# Editing a nanobody against an AlpA family transcriptional regulator

The target is a bacterial AlpA family transcriptional regulator.

Target sequence: MARTLHFNQSNPIPGTGFLRLAQIVGDVKQEIPPLLPISKTAWYNGVKSGIYPKPIQLNPRTTVYKVEDIKALIERLSSQQA

Starting nanobody, numbered sequentially along the chain: QVQLQESGGGLVQAGGSLRLSCAASGSLSLILSMGWYRQAPGKQRELVAAIRIFGTTYYANSVKGRFTISRDNAANTVYLQMNSLKPEDTAVYYCNVENIDRRSLLLEYWGQGTQVTVSS

Co-folded model of the target and the binder:
């Protein structure tokens, strides 16, 4: 127990403004359930067609998605229910 | 400024059931994921079950078929129904919430933990 707390409040972990692909489509090895019930291939096809947000290349090895774009996608998908 | 209130732990005999609840309150915007981790003495914390915003779930192999996770989006509450409990399920259970705040930052929050003890 390294911290002193007055109340039963959560201590947030510092946030990020980016998500990686595994945080969207899931990853069995990392025990990450998918956010959207779609395959990796379907995700890439949707990015290519423009229905899903385009990635950002932070460096040659690191491709991410803006959290604000994913939030907007979730809000759009949530509003499309018949 | 998010608070998590866990409840439902306790002592139960093997074969029994418990239902854990975790209610999130405060500066919430979009709760992406809610779930439960557990940690037994001398062991590493492990993910038990998680449920994402559109309803996809994860269960650790040791709990599949016995535990059911669900969420009430209107109440910002996650539940873990634990049936057919075994002594090896004895652990402190921690609620975990991922929230996208108004600044579009993904933040992770942890509950204080609730003890589950399963006696033989």

Every structure and binding outcome described here is a computational prediction rather than a measurement.

## R52T+Y58D

Predicted affinity is much lower for R52T+Y58D than for the starting nanobody, which remains the reference, meaning the best design so far. In the binder's CDR2 loop, Arg52 hydrogen-bonds to the target backbone at Gln23 and Pro33, and Tyr58 hydrogen-bonds to target Glu31. Aspartate at 58 might repel that glutamate, but the mutant has no reliable pose in which to check.

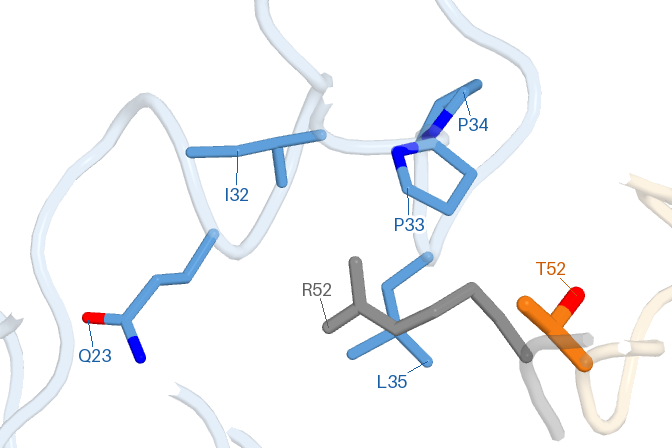
R52T near target Gln23, Pro33 and Leu35, with the old side chain gray, the new one orange and target residues blue. Each close-up shows one of several predicted models, with close polar atoms joined by dashes; a bond that most other predictions lack is treated as absent in the text.

## R52L+L106R

R52L+L106R is expected to reduce affinity sharply. Leucine cannot form the side-chain hydrogen bonds of binder Arg52, while arginine adds a charge where Leu106, in CDR3, pairs its backbone with that of target Thr16. The complex cannot be modelled with confidence, and either edit could be responsible.

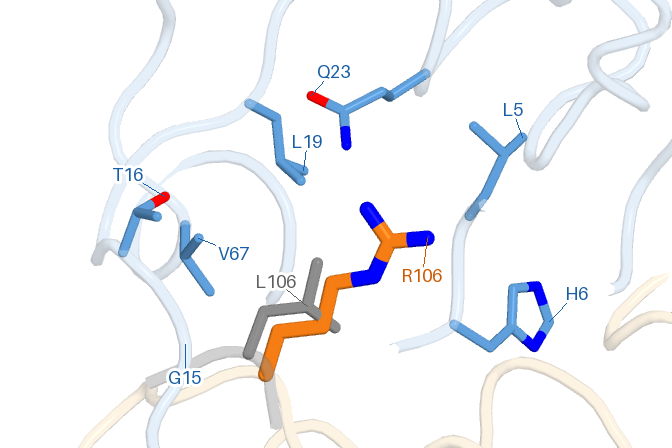
L106R near target Gly15, Thr16 and Leu19.

## T56I+Y58W

With T56I+Y58W, predicted affinity is higher, and this mutant becomes the reference. Binder Thr56 hydrogen-bonds to the backbone of target Pro34; isoleucine gives up that bond but lies against Pro34, Leu36 and Pro37. Tryptophan at 58 likewise loses the hydrogen bond to target Glu31 while still resting on Glu31 and Pro33.

Larger nonpolar side chains plausibly suit this proline-rich loop, though neither edit is tested alone. Elsewhere, binder Leu47 reaches target Pro33, while CDR3 loses its contacts with target Pro12 and Ile13.

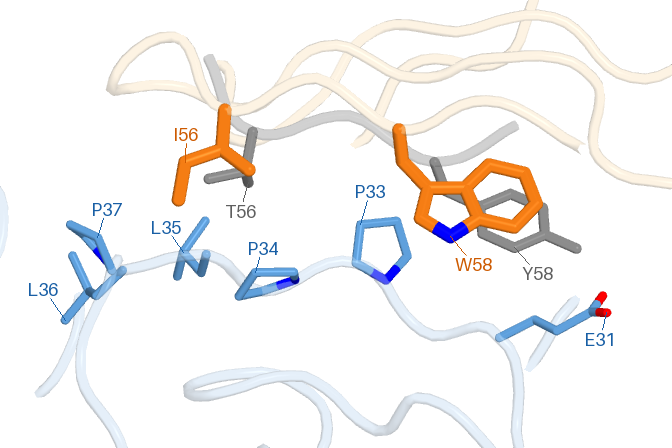
T56I+Y58W beside target Glu31, Pro33, Pro34, Leu36 and Pro37.

## W58H+S104W

A large drop in predicted affinity follows W58H+S104W. Histidine offers target Glu31 and Pro33 less surface than binder Trp58 does, and tryptophan may be too bulky where the small binder Ser104 meets target Glu68. Both explanations are tentative, since the mutant's placement is uncertain.

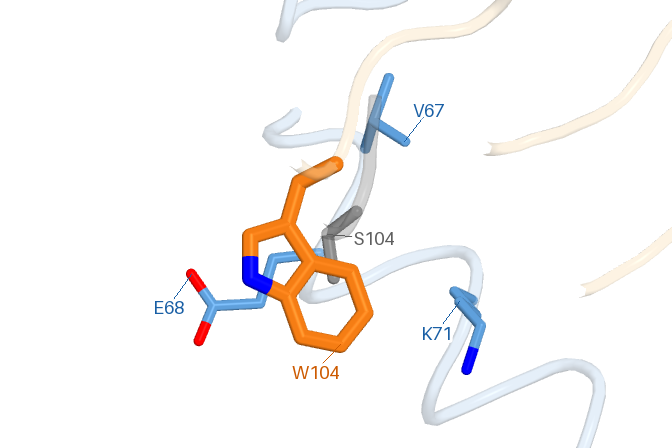
S104W beside target Val67, Glu68 and Lys71.

## I56H+D101E

I56H+D101E leaves predicted affinity about the same, so the reference stands. Binder His56 restores a hydrogen bond to the backbone of target Pro34 and still touches Pro37, but loses Leu36. Binder Glu101 lacks the backbone hydrogen bond that Asp101 makes to target Lys71. The nanobody also shifts, reaching target Arg3 and Phe7, so gains and losses may cancel.

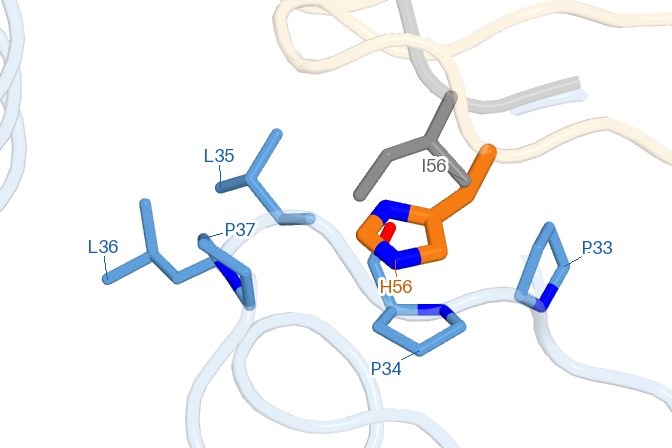
I56H beside target Pro34, Leu36 and Pro37.

## R52A+L107V

R52A+L107V is expected to enhance affinity, and both edits are carried forward. Before the change, binder Arg52 hydrogen-bonds to the target backbone at Pro33 and Pro34. Alanine instead touches target Leu35, and nearby binder Ala50 gains contact with Pro33, although Ile56 loses target Pro34. Binder Val107 only grazes target Gly15, which leucine contacts more fully.

A very small side chain at 52 may let the target loop settle against the nanobody. That would fit the earlier results with threonine and leucine, but each of these substitutions comes with a partner edit.

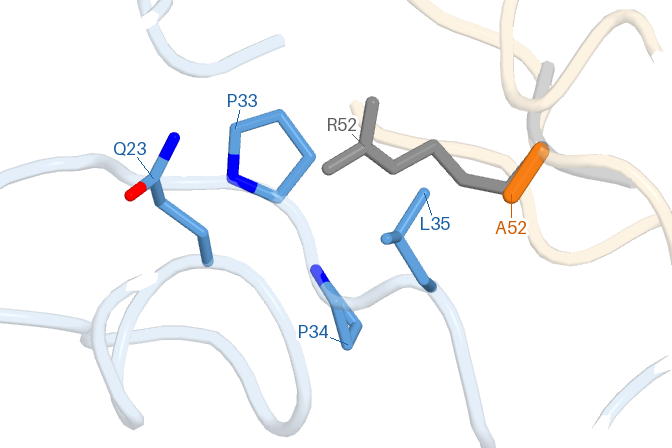
R52A near target Gln23, Pro33, Pro34 and Leu35.

## F54Y+L106E

Predicted affinity is far lower with F54Y+L106E, and no dependable pose emerges. Binder Phe54 sits among target Leu36, Ile74, Leu77 and Ser78, a largely nonpolar site where burying a hydroxyl could be costly. Glutamate at binder position 106, like arginine before it, may bring an unwelcome charge near target Thr16.

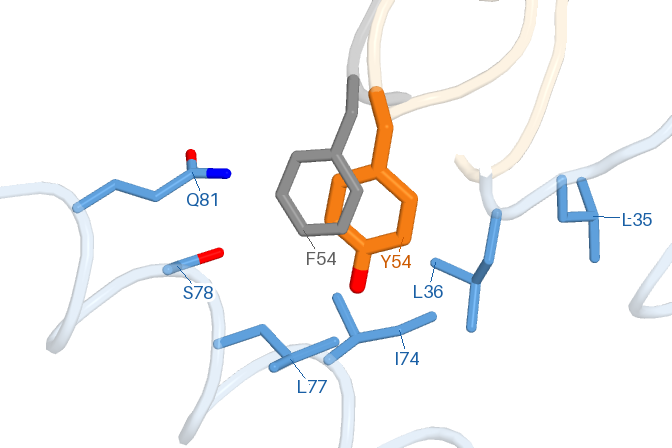
F54Y, overlaid on the reference pose, among target Leu36, Ile74, Leu77 and Ser78.

## S33A+I100V+L106P

The triple mutant S33A+I100V+L106P has much lower predicted affinity. Proline lacks an amide hydrogen and constrains the chain, so it could disrupt the backbone pairing of binder residue 106 with target Thr16. Valine trims binder Ile100 where it meets target Val67 and Lys71, while binder Ser33 has no lasting contact to lose. Without a trustworthy model of the complex, these effects remain conjecture.

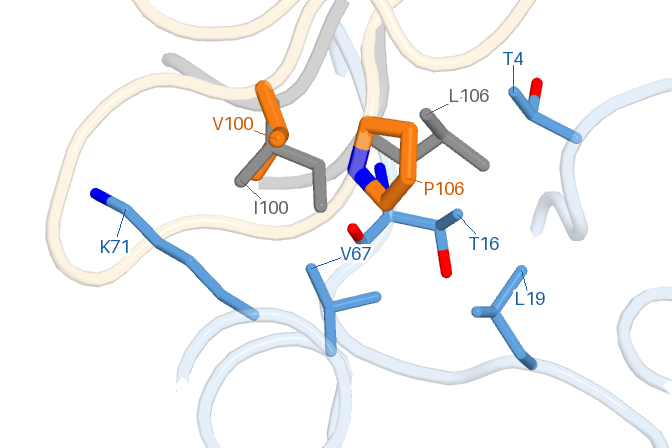
L106P and I100V, overlaid on the reference pose, near target Thr16, Leu19, Val67 and Lys71.

## L30E+N96Y

L30E+N96Y is expected to reduce affinity greatly. Binder Leu30, in CDR1, lies against Lys71 and Ile74 on a target helix. Glutamate gives up that packing and places a negative charge near target Glu75, which probably repels it. Binder residue 96 makes no persistent target contact in either form, although tyrosine could have an indirect effect.

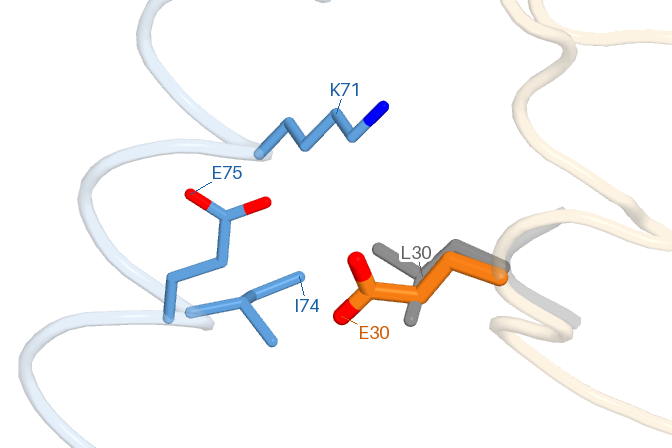
L30E beside target Lys71, Ile74 and Glu75.

## S33A+I100T

For S33A+I100T, predicted affinity is much lower and the binding geometry is unresolved. Threonine puts a shorter, polar side chain where binder Ile100 meets target Val67 and Lys71, which may weaken nonpolar packing. However, both mutants at position 100 also contain S33A, so the loss cannot be assigned to position 100 alone.

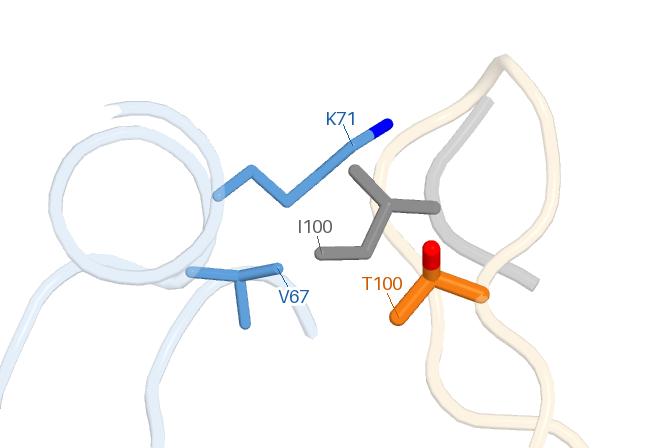
I100T beside target Val67 and Lys71.

## W58H+E98P

W58H+E98P lowers predicted affinity. Binder His58 touches target Pro33 and Pro34 instead of Glu31 and Pro33, and proline at 98 loses the glutamate's faint contact with target Ala2 and Arg3. The nanobody moves, allowing its Tyr37 and Leu47 to hydrogen-bond with target Glu31. These bonds apparently do not compensate for the smaller ring, the constrained backbone, or both.

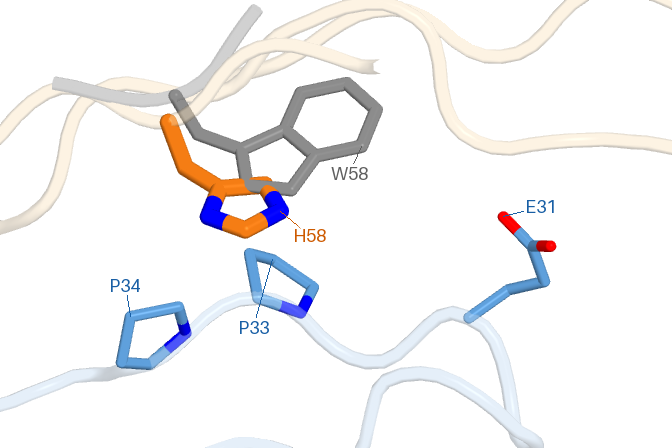
W58H beside target Glu31, Pro33 and Pro34.

## I56T+W58Y

Restoring the starting residues with I56T+W58Y is expected to reduce affinity. Binder Thr56 touches target Pro34 rather than Leu36 and Pro37, and Tyr58 keeps target Pro33 but loses Glu31. This reversal supports the value of isoleucine and tryptophan as a pair, now with alanine at binder position 52.

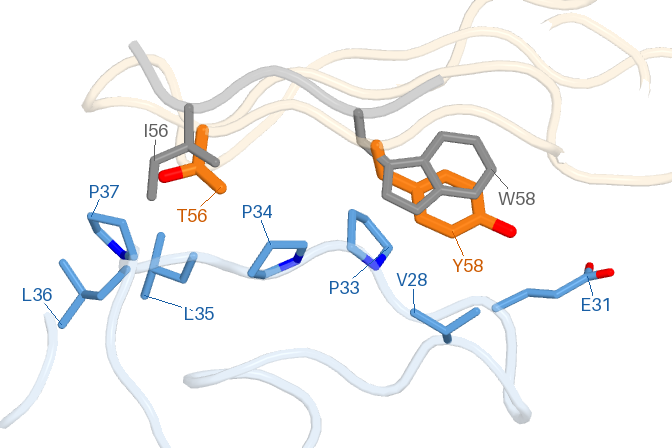
I56T+W58Y beside the target loop from Glu31 to Pro37.

## I56V+L106F

Predicted affinity is essentially unchanged by I56V+L106F, and neither edit is kept. The shorter binder Val56 retains target Pro37 but loses Leu36. Binder Phe106 preserves the backbone hydrogen bond with target Thr16 and rests against Thr16 and Leu19. Both hydrophobic swaps may be tolerated, or a gain from one may hide a loss from the other.

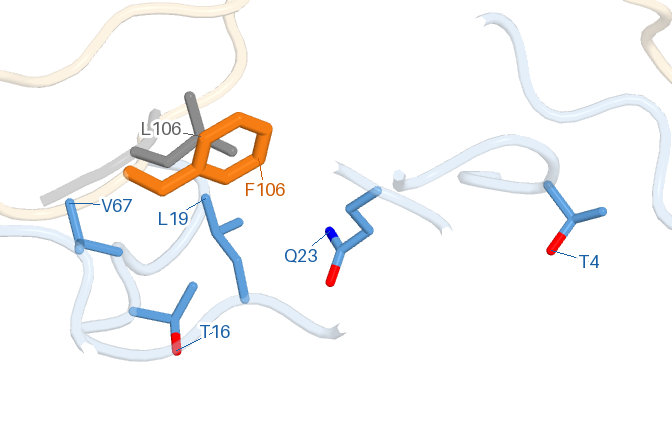
L106F near target Thr16 and Leu19.

## E98L+E108Q

E98L+E108Q is expected to have little effect on affinity, and the reference is retained. Binder Leu98 reaches target Leu35, whereas glutamate only brushes Ala2 and Arg3. Binder Gln108 touches target Ile13, giving up contact with Arg3 and a hydrogen bond to the Thr4 backbone. The exchange appears roughly even.

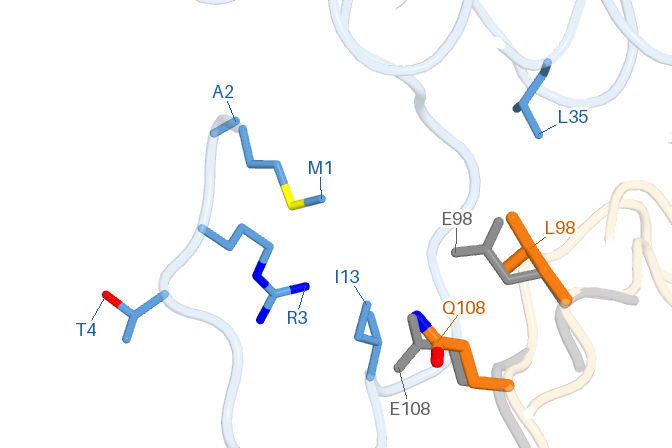
E98L+E108Q near target Arg3, Thr4, Ile13 and Leu35.

## S33Y+N96L

With S33Y+N96L, predicted affinity is far lower. Unlike serine, binder Tyr33 lies along target Pro33, Pro34 and Leu35 and hydrogen-bonds to their backbone, while residue 96 still makes no stable target contact. These contacts do not explain the loss. Both mutants that replace binder Asn96 fare poorly, which may indicate a structural role within the nanobody.

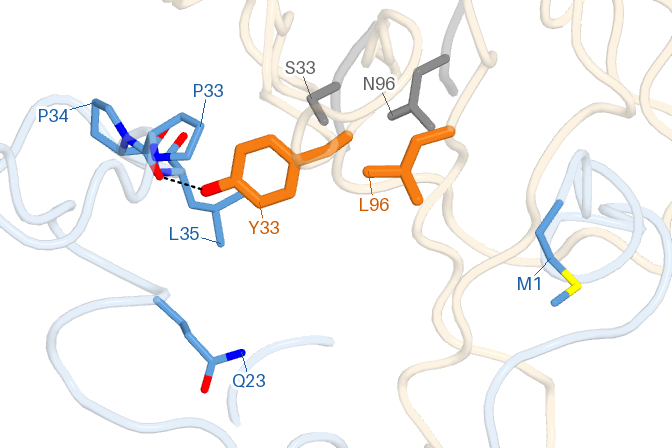
S33Y+N96L shown with target Pro33, Pro34 and Leu35.

## D101N+L105A

D101N+L105A is expected to reduce affinity. The contacts offer little explanation: binder residue 105 touches target Thr16 before and after, and residue 101 remains in marginal contact with target Lys71. Alanine may bury less surface than leucine, or neutral asparagine may forfeit some attraction to the lysine.

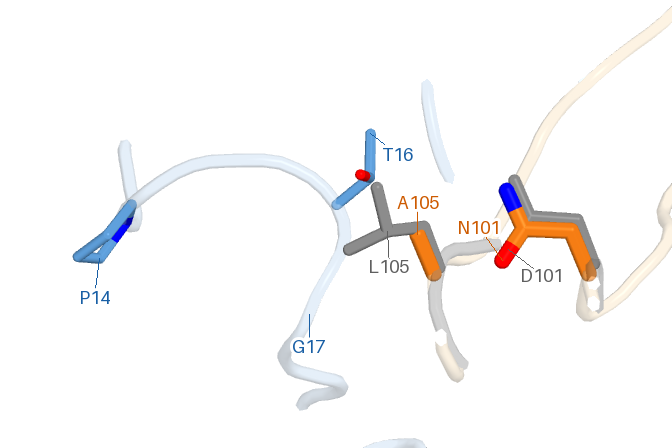
D101N+L105A shown with target Pro14, Thr16 and Gly17.

## L30G+V97A

Predicted affinity falls steeply with L30G+V97A, and the nanobody cannot be placed reliably. Glycine removes the binder side chain that meets target Lys71 and Ile74, and it may loosen CDR1. Binder Val97 has no consistent target contact but could support CDR3. As with L30E, the result suggests that Leu30 matters without isolating it.

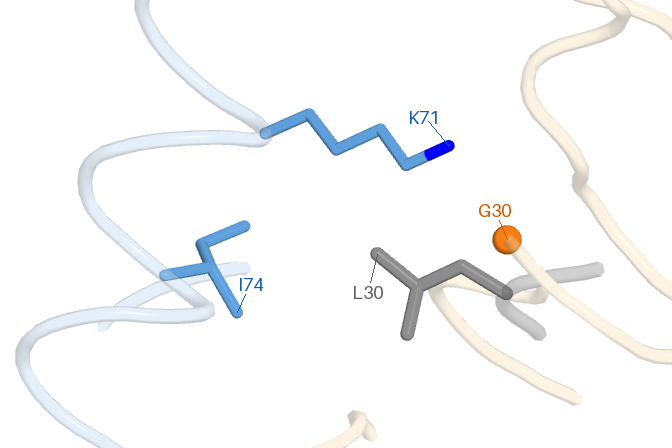
L30G beside target Lys71 and Ile74.

## L32I+S33Q+E98L

Predicted affinity is higher for L32I+S33Q+E98L, which becomes the reference. The edits converge on target Leu35: binder Ile32 keeps the contact made by leucine, Gln33 adds one that serine lacks, and Leu98 touches it lightly. Binder Phe54 also reaches target Gln81, and the Asp101 backbone hydrogen-bonds to target Lys71.

Fuller enclosure of Leu35 is a plausible cause. E98L brings no clear gain when paired with E108Q, hinting that the CDR1 edits contribute, but no single edit can take the credit.

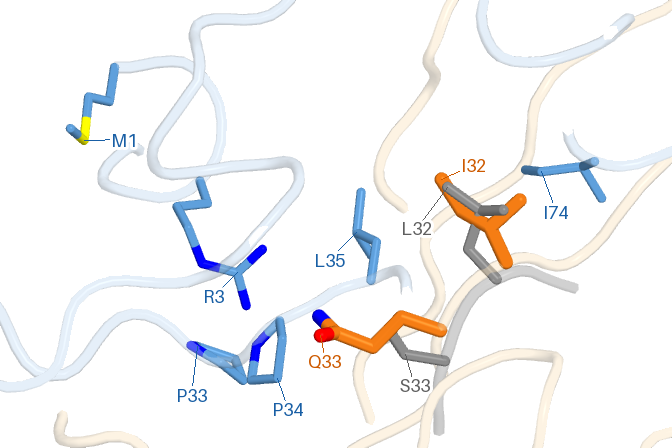
L32I and S33Q near target Pro33, Pro34 and Leu35.

## The resulting design and what the target favors

The best design overall carries L32I+S33Q+R52A+T56I+Y58W+E98L+L107V, and its predicted affinity is much higher than that of the starting nanobody.

Final sequence: QVQLQESGGGLVQAGGSLRLSCAASGSLSLIIQMGWYRQAPGKQRELVAAIAIFGITWYANSVKGRFTISRDNAANTVYLQMNSLKPEDTAVYYCNVLNIDRRSLLVEYWGQGTQVTVSS

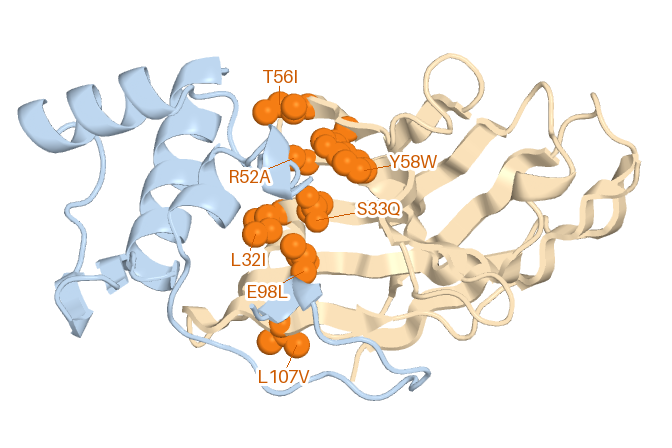
The final complex, with the target pale blue, the binder pale orange and side chains that differ from the start as orange spheres.

The predictions favor close, mostly nonpolar coverage of the target loop from Glu31 to Pro37. On the binder, this means an aliphatic residue at 56 together with tryptophan at 58, a small residue at 52, and Ile32 and Gln33 around target Leu35. Extra hydrogen bonds to this loop do not necessarily raise predicted affinity.

Against the target helix from Val67 to Gln81, the favored designs keep the binder's hydrophobic Leu30, Phe54 and Ile100. Near target Thr16, they keep binder Leu105 and the backbone hydrogen bond at 106, where leucine or phenylalanine appears acceptable.

The predictions argue against charge or proline at binder position 106, acidic residues at 30 or 58, glycine at 30, added polarity at 54 or 100, a bulky residue at 104, and replacement of Asn96. Because every mutant combines edits, each of these preferences remains an inference.